Q: The target is a VapC family toxin from a type II toxin-antitoxin system of the Asgard group: MKLLLDTCVFNEKTLLSHLKELDSTKIQLYINSIIFLELGYIYFVRQKWNIFTTMLKELRIKNEDITKSIAERAVRASIAFKDSEEGASYYFRDCLIGATAELQKMILITRNVEDFTWLPKDSCLTPDQILKNLK

The starting binder is a nanobody: QVQLVESGGGLVQPGGSLRLSCAASGSILGLPEVGWYRQAPGEQRESVASMFALGLTSYADSVKGRFTISRDNAKNTVALQMNSLKPEDTAVYYCHALRITKTGTPDYWGQGTQVTVSS

Predicted starting complex, target first:
């Protein structure tokens, strides 16, 4: 089972502790380059880069590249936000994250499930929902 | 709507000990960074001790081995045990927490508690 962890999941200390203890042969943890950038910036400007890299290592986080195919899928997904109050470009990160999950057959874990309703059924779960599945 | 409240500051002799406590409204202390900063008169606020996910911690070099950060999740509090206090540790100590959001990383600060190390 492959899990893609949205940036906000890194608020979820209970979930992260459970994910650390999982069998890595059964469950694999991912972030993509956008999530890496968002998290990396937070730790870098606070001079805590070693904490960030250690956390990724302890969680055995794999990085998933954003390919042209993923970007093309994200363009199509962005249509869902064409008339949004914030404008479609505000949701470009969500489109890239969701497209990564879809094309790489990952379950996206996020608190912002309302921004991912364009994904296939059961491919986007909240931290609370995935915690129930792990127990 | 989240508040952080420090306690445990005061006057202590060099070599003494103090324990600071930070209580929070809500579950803010479960966030990716909680910890302690300090500010001496005329200086910038500096990180003293922080706690992160997975039990990871970070300490300023000047306090390593003397200060210990800990958490009581049941009481929703974070504590700073300060041993072997020096005059250089004199500062206002602030509880701090960080939240990661889609649009930014809002910081939450307490009002501060004075620690004075003097003979």
């Amino acid at each position: 089972m492959k899990l893609l962890l949205d940036t906000c999941v890194f608020n979820e200390k209970t979930l992260l502790s459970h994910l650390k203890e999982l069998d890595s042969t059964k469950i694999q943890l991912y972030i993509n380059s956008i999530i890496f950038l968002e998290l990396g910036y937070i730790y870098f400007v606070r001079q805590k880069w070693n904490i960030f890299t250690t956390m990724l290592k302890e969680l055995r986080i794999k990085n998933e590249d954003i390919t042209k195919s993923i970007a093309e899928r994200a363009v199509r997904a962005s249509i869902a936000f064409k008339d949004s109050e914030e404008g479609a470009s505000y949701y470009f990160r969500d489109c890239l994250i969701g497209a990564t999950a879809e094309l790489q057959k990952m379950i996206l874990i996020t608190r912002n499930v309302e921004d991912f309703t364009w994904l296939p059924k059961d491919s986007c779960l909240t931290p609370d929902q995935i915690l129930k599945n792990l127990k | 709507q989240v508040q952080l409240v420090e306690s445990g500051g005061g006057l202590v002799q060099p070599g003494g000990s103090l324990r600071l406590s930070c209580a929070a409204s809500g579950s803010i202390l479960g966030l990716p960074e909680v910890g302690w900063y300090r500010q001496a008169p005329g200086e910038q606020r500096e990180s003293v001790a922080s706690m992160f996910a997975l039990g990871l911690t970070s300490y300023a070099d000047s306090v390593k081995g003397r200060f210990t950060i800990s958490r009581d999740n049941a009481k929703n509090t974070v504590a700073l045990q300060m041993n072997s206090l020096k005059p250089e540790d004199t500062a206002v100590y602030y509880c701090h927490a960080l939240r990661i959001t889609k649009t930014g990383t809002p910081d939450y600060w307490g009002q501060g508690t004075q620690v004075t190390v003097s003979s």

Where does it sit?

A: On a mostly helical surface. With each chain numbered sequentially, rather than by an antibody scheme, CDR2 covers a hydrophobic patch around target Leu16, Ile51, Met55 and Leu59. CDR3 reaches target Phe10, Ile42, Arg46 and Asp94, while CDR1 lies beside target Asn11. All structures and binding effects here come from computation, not measurement.

Q: Binder Leu54 rests against target Leu16, Lys20, Met55 and Leu59. Can I order Leu54Arg without worrying about losing binding?

A: No, predicted binding drops sharply. No reliable pose emerges, but arginine would probably bring a charge into a greasy patch, close to the target's positive Lys20.

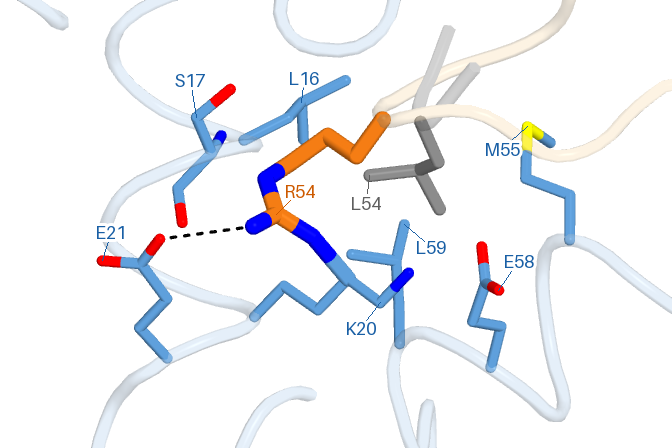
Leu54Arg near target Leu16, Lys20, Met55 and Leu59, with the old side chain gray, the new one orange and target residues blue. The close-ups each come from a single predicted structure, whose polar contacts are dashed; the text goes by what most predictions agree on, which may be fewer bonds.

Q: Binder Leu56 touches target Ile51, Thr54 and Met55. Does Leu56Gln bind more poorly than the starting design, as my colleague thinks?

A: Yes, it is predicted to bind far more poorly, and its placement is uncertain. Glutamine is similar in size but polar, so this contact probably depends on hydrophobicity.

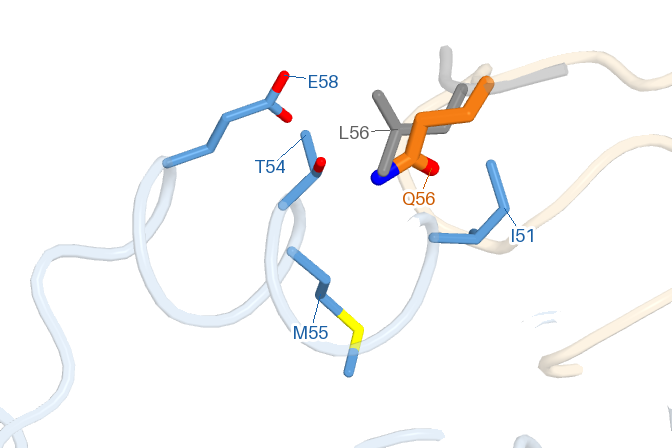
Leu56Gln beside target Ile51, Thr54 and Met55.

Q: Binder Pro32 contacts target Asn11, which binder Arg99 grazes, while binder Ser58 meets target Ile51. Is Pro32Trp, Ser58Asp and Arg99Gly, combined with Leu54Arg, a gain in affinity?

A: No, computed affinity falls steeply, leaving no trustworthy pose. Leu54Arg does comparable harm alone, so this says little about the other three mutations.

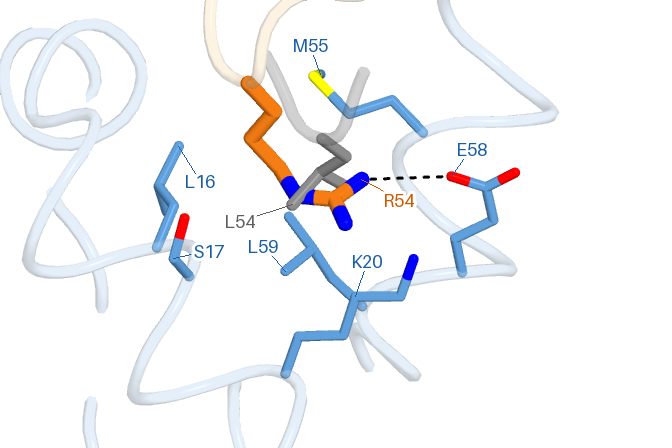
Leu54Arg in this combination, with target Leu16, Lys20, Met55 and Leu59.

Q: Binder Ile100 lies against target Thr7, Phe10 and Ile42. Binder Thr105 shares that Ile42 contact, and binder Asp107 forms a salt bridge with target Arg46. Tell me whether Ile100Phe, Thr105Val and Asp107Pro, plus Leu54Gln on the hydrophobic patch, gain or lose affinity.

A: The variant loses much of its predicted affinity and cannot be placed reliably. Proline cannot keep the salt bridge, and glutamine probably suits the patch poorly, but the causes are not separable.

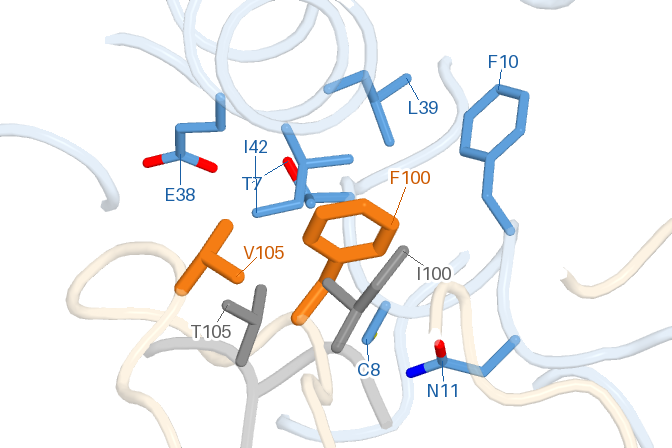
Ile100Phe and Thr105Val near target Thr7, Phe10, Asn11 and Ile42.

Q: Binder Val34 has no consistent contact with the target. How's binding affected by Val34Ile?

A: Positively, in the prediction, making this the best design so far. The isoleucine only brushes target Lys13, but binder Leu29 gains a backbone-to-backbone hydrogen bond with that lysine, and binder Ile100 now packs against target Asn11. The extra bulk may act indirectly, by adjusting how CDR1 sits.

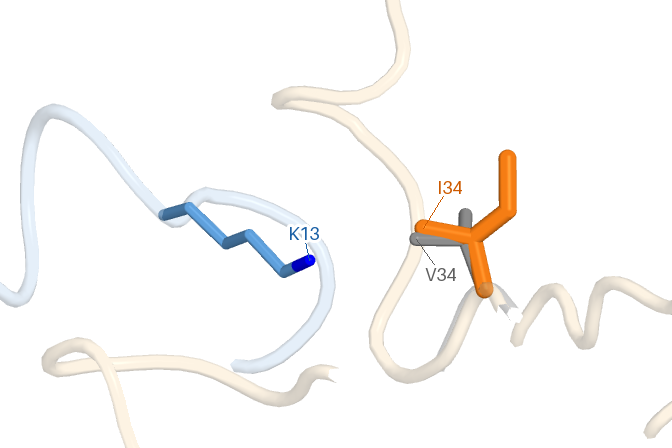
Val34Ile with target Lys13.

Q: Keeping Val34Ile, take Leu29His. The leucine packs against target Lys13 besides bonding to its backbone. Does this variant retain, exceed or fall short of the best design so far?

A: Its modelled binding falls short. Histidine hydrogen-bonds to target Glu12, but both Lys13 contacts go, as does a bond from binder Ser47 to target Lys48. The new bond apparently does not repay those losses.

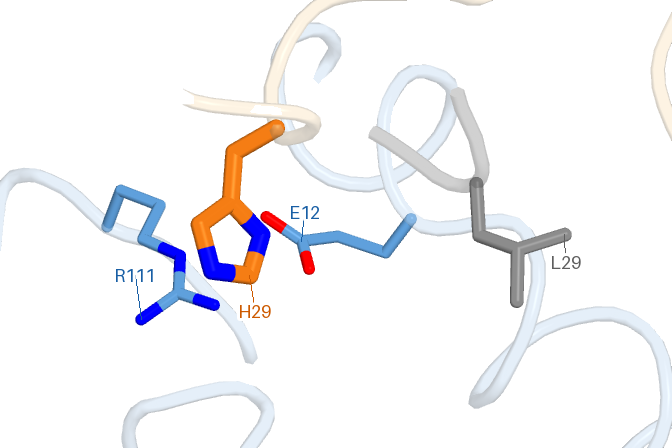
Leu29His near target Glu12 and Arg111, with the old binder laid onto the new pose.

Q: Binder Pro32 still leans on target Asn11. Can I safely order Pro32Ala?

A: Yes, binding is expected to improve, and the mutation joins Val34Ile. Alanine lightly touches target Phe10, Asn11, Lys13 and Tyr43. Binder Ile28 gains a backbone hydrogen bond to target Lys13, and binder Glu33 forms a salt bridge with target Lys48, which loses its bond to binder Ser58. Replacing the rigid ring with a small side chain may let CDR1 settle more comfortably.

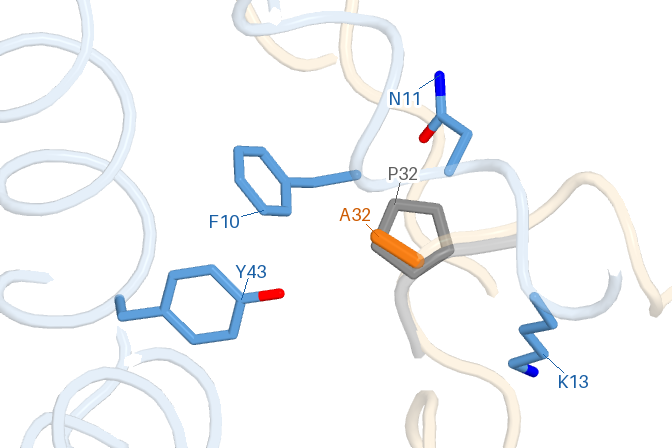
Pro32Ala among target Phe10, Asn11, Lys13 and Tyr43.

Q: Binder Ile28 now has that backbone bond, Gly30 skims target Asn11, and the CDR2 leucines cover the hydrophobic patch. My colleague expects Ile28Thr, Gly30Glu, Leu54Phe and Leu56Phe together to weaken binding. Is that so?

A: Yes, predicted binding weakens. The phenylalanines stay on the patch but no longer pack against target Leu16 or Lys20. The glutamate hydrogen-bonds to target Lys13 and Thr14, yet sits near the negative target Glu12, and binder positions 28, 29 and 31 lose their backbone bonds to Lys13. Either loop could be responsible.

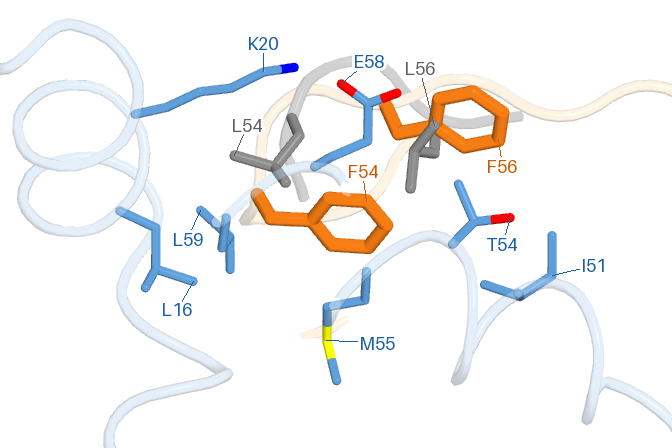
Leu54Phe and Leu56Phe with target Leu16, Ile51, Thr54, Met55 and Leu59.

Q: Binder Arg99 only grazes target Asn11. Is Arg99Lys a gain-of-affinity mutation?

A: No, computed affinity is about the same, so arginine stays. Lysine keeps the charge and the same faint contact, which probably explains the indifference.

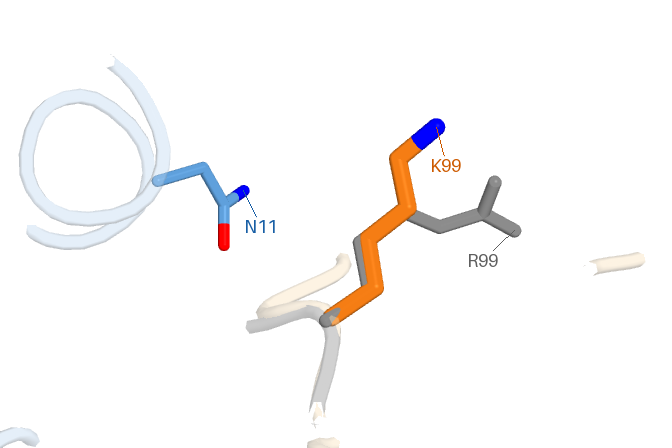
Arg99Lys beside target Asn11.

Q: Consider Ile28Tyr, Leu56Val, Ile100Val and Thr103Phe. The old residues meet the target at Lys13, the hydrophobic patch, the Phe10 region and Tyr90, respectively. Does the variant gain or lose affinity?

A: It loses a great deal, by prediction. Binder Val56 keeps target Ile51 but gives up Thr54 and Met55, while binder Tyr28 makes no lasting contact. Binder Val100 and Phe103 retain most of their positions' partners. Elsewhere, further contacts with target Lys13 and the salt bridge to target Lys48 disappear. Thinner coverage of the patch and a looser CDR1 are both plausible causes.

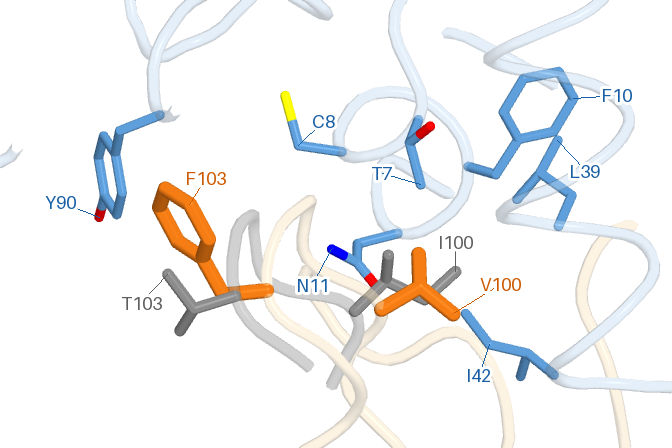
Ile100Val and Thr103Phe with target Thr7, Phe10, Ile42 and Tyr90.

Q: Binder Leu31 makes backbone bonds to target Asn11 and Lys13, binder Ala32 and Ala53 touch the target lightly, and Leu54 sits on the patch. What do Leu31Gln, Ala32Thr, Ala53Leu and Leu54Met do to binding?

A: The predicted effect is strongly negative, with no dependable pose to explain it. Enlarging two alanines so near the target may cause crowding, though no single mutation can be blamed.

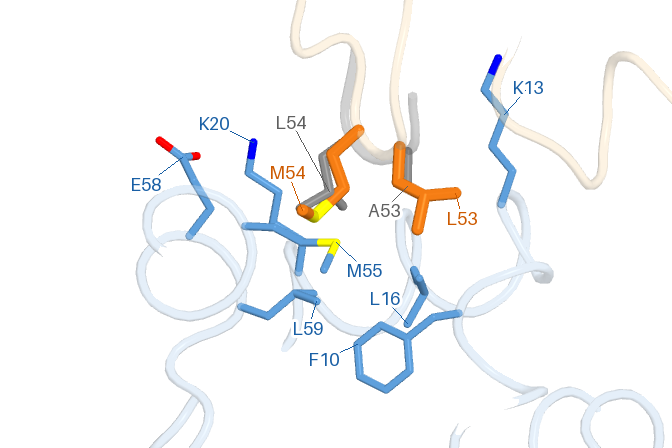
Leu54Met and Ala53Leu near target Lys13, Leu16, Met55 and Leu59.

Q: Binder Gly30 and Ala32 brush target Asn11, binder Thr101 has no steady partner, and binder Thr105 contacts target Ile42 and Arg46. Do Gly30Asn, Ala32Leu, Thr101Arg and Thr105Val together match, exceed or fall short of the best design so far?

A: They fall far short in modelled binding, and the nanobody adopts a different pose. The arginine forms salt bridges with target Asp6, Glu38 and Asp94. The asparagine meets target Arg111, the leucine meets target Ile42, and the valine just reaches target Tyr90. Attractive new salt bridges apparently cannot make up for leaving the earlier arrangement.

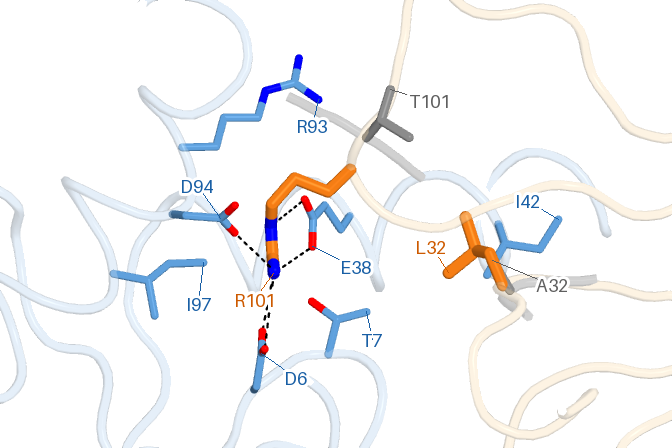
Thr101Arg and Ala32Leu with target Asp6, Glu38, Ile42 and Asp94, the old binder laid onto the new pose.

Q: Binder Leu29 holds target Lys13, binder Gly30 and Arg99 skim target Asn11, and binder Leu98 rests on target Arg46. Can I order Leu29Asn, Gly30Lys, Leu98Phe and Arg99Lys without losing binding?

A: Yes, predicted binding improves, and all four carry forward. The phenylalanine spans target Ile42, Tyr43 and Arg46, and the asparagine keeps the backbone bond to target Lys13. Binder Lys99 still grazes target Asn11, while binder Lys30 sits near the like-charged target Arg111.

Binder Ser58 and Thr105 gain hydrogen bonds to target Lys48 and Arg46, respectively, and binder Arg71 no longer lies close to target Lys13, though the binder's Glu33 salt bridge and Thr103 packing are lost. The broader aromatic contact is a plausible contributor, but no variant isolates it.

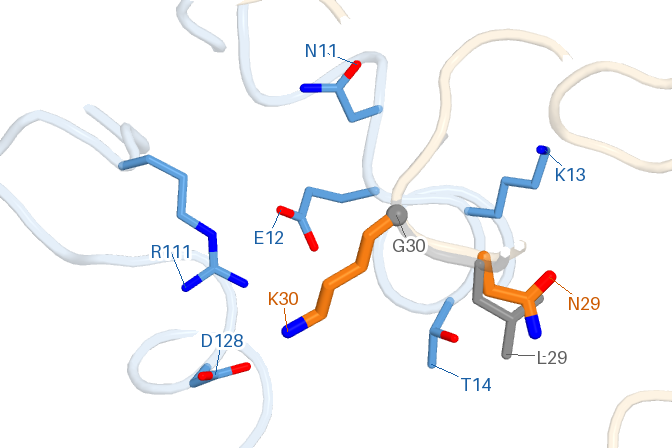
Leu29Asn and Gly30Lys near target Asn11, Glu12, Lys13 and Arg111.

Q: Binder Phe52 lies against target Tyr43, Lys48 and Ile51. My colleague distrusts Phe52Leu combined with Ala53Leu at the patch's edge, Ile100Val beside target Phe10, and Asp107Gly at the salt bridge to target Arg46. Is binding poorer?

A: Yes, far poorer in the prediction, without a credible pose. Losing an aromatic contact and a salt bridge could each matter, as could crowding at binder position 53.

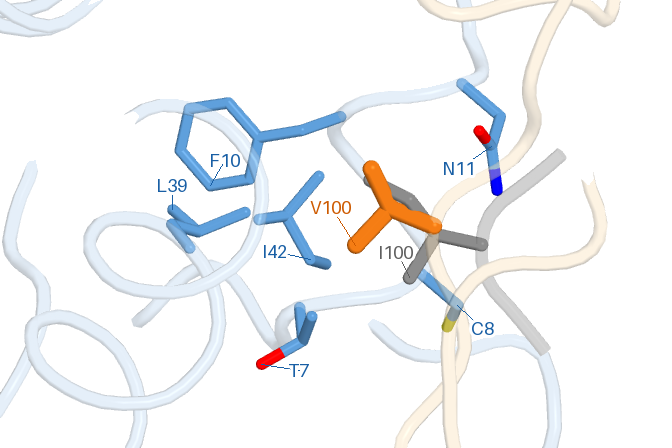
Ile100Val with target Thr7, Phe10, Asn11 and Ile42.

Q: Binder Ala53 only just reaches target Lys13, Leu16 and Met55. Does Ala53Trp raise affinity?

A: No, it greatly reduces computed affinity. Tryptophan packs against all three and target Leu59, but binder Leu54 trades target Leu16 and Met55 for Ser17, and binder Leu56 also loses Met55. The large ring seems to displace its neighbours from the patch.

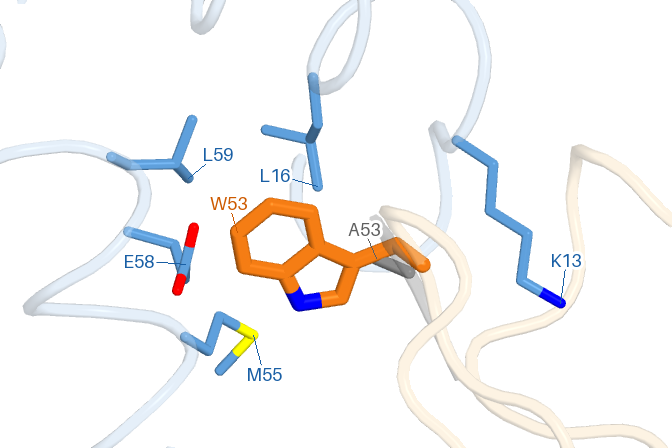
Ala53Trp among target Lys13, Leu16, Met55 and Leu59.

Q: Binder Ser58 hydrogen-bonds to target Lys48. Tell me whether Ser58Ala gains or loses affinity.

A: Neither; predicted affinity is about unchanged, so serine stays. Alanine packs against that lysine instead, and binder Leu31 gains a backbone bond with target Asn11. The serine's bond appears replaceable.

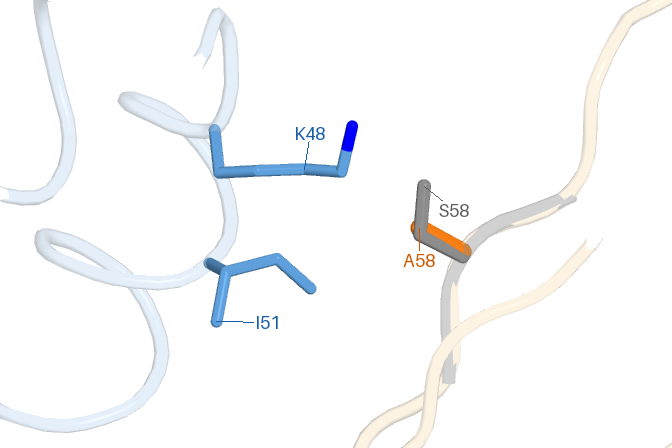
Ser58Ala beside target Lys48 and Ile51.

Q: Which design is best overall?

A: The one carrying Leu29Asn, Gly30Lys, Pro32Ala, Val34Ile, Leu98Phe and Arg99Lys. It has a confidently modelled interface and is predicted to bind far better than the start: QVQLVESGGGLVQPGGSLRLSCAASGSINKLAEIGWYRQAPGEQRESVASMFALGLTSYADSVKGRFTISRDNAKNTVALQMNSLKPEDTAVYYCHAFKITKTGTPDYWGQGTQVTVSS

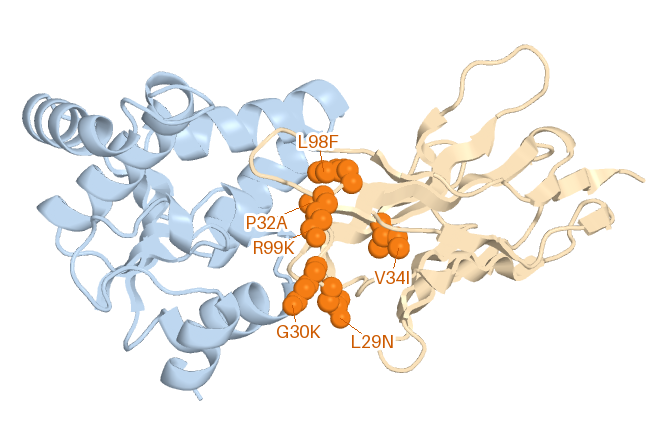
The final complex, with the target pale blue, the binder pale orange and side chains that differ from the start as orange spheres.

Q: What does this target want from a binder?

A: In CDR2, the predictions favor Phe52, Leu54 and Leu56 over the hydrophobic patch, with a small residue at 53. In CDR3, they favor hydrophobic Phe98 and Ile100 around target Ile42, binder Lys102 paired with target Asp94 and Asp115, and binder Thr105 and Asp107 holding target Arg46, although none of these is tested alone. CDR1 contributes mainly backbone hydrogen bonds to target Lys13, apparently helped by alanine at 32 and isoleucine at 34.

Binder positions 58 and 99 tolerate conservative changes. The predictions argue against charged or polar replacements for the CDR2 leucines, bulk at 53, and new contacts bought at the expense of CDR1's backbone bonds.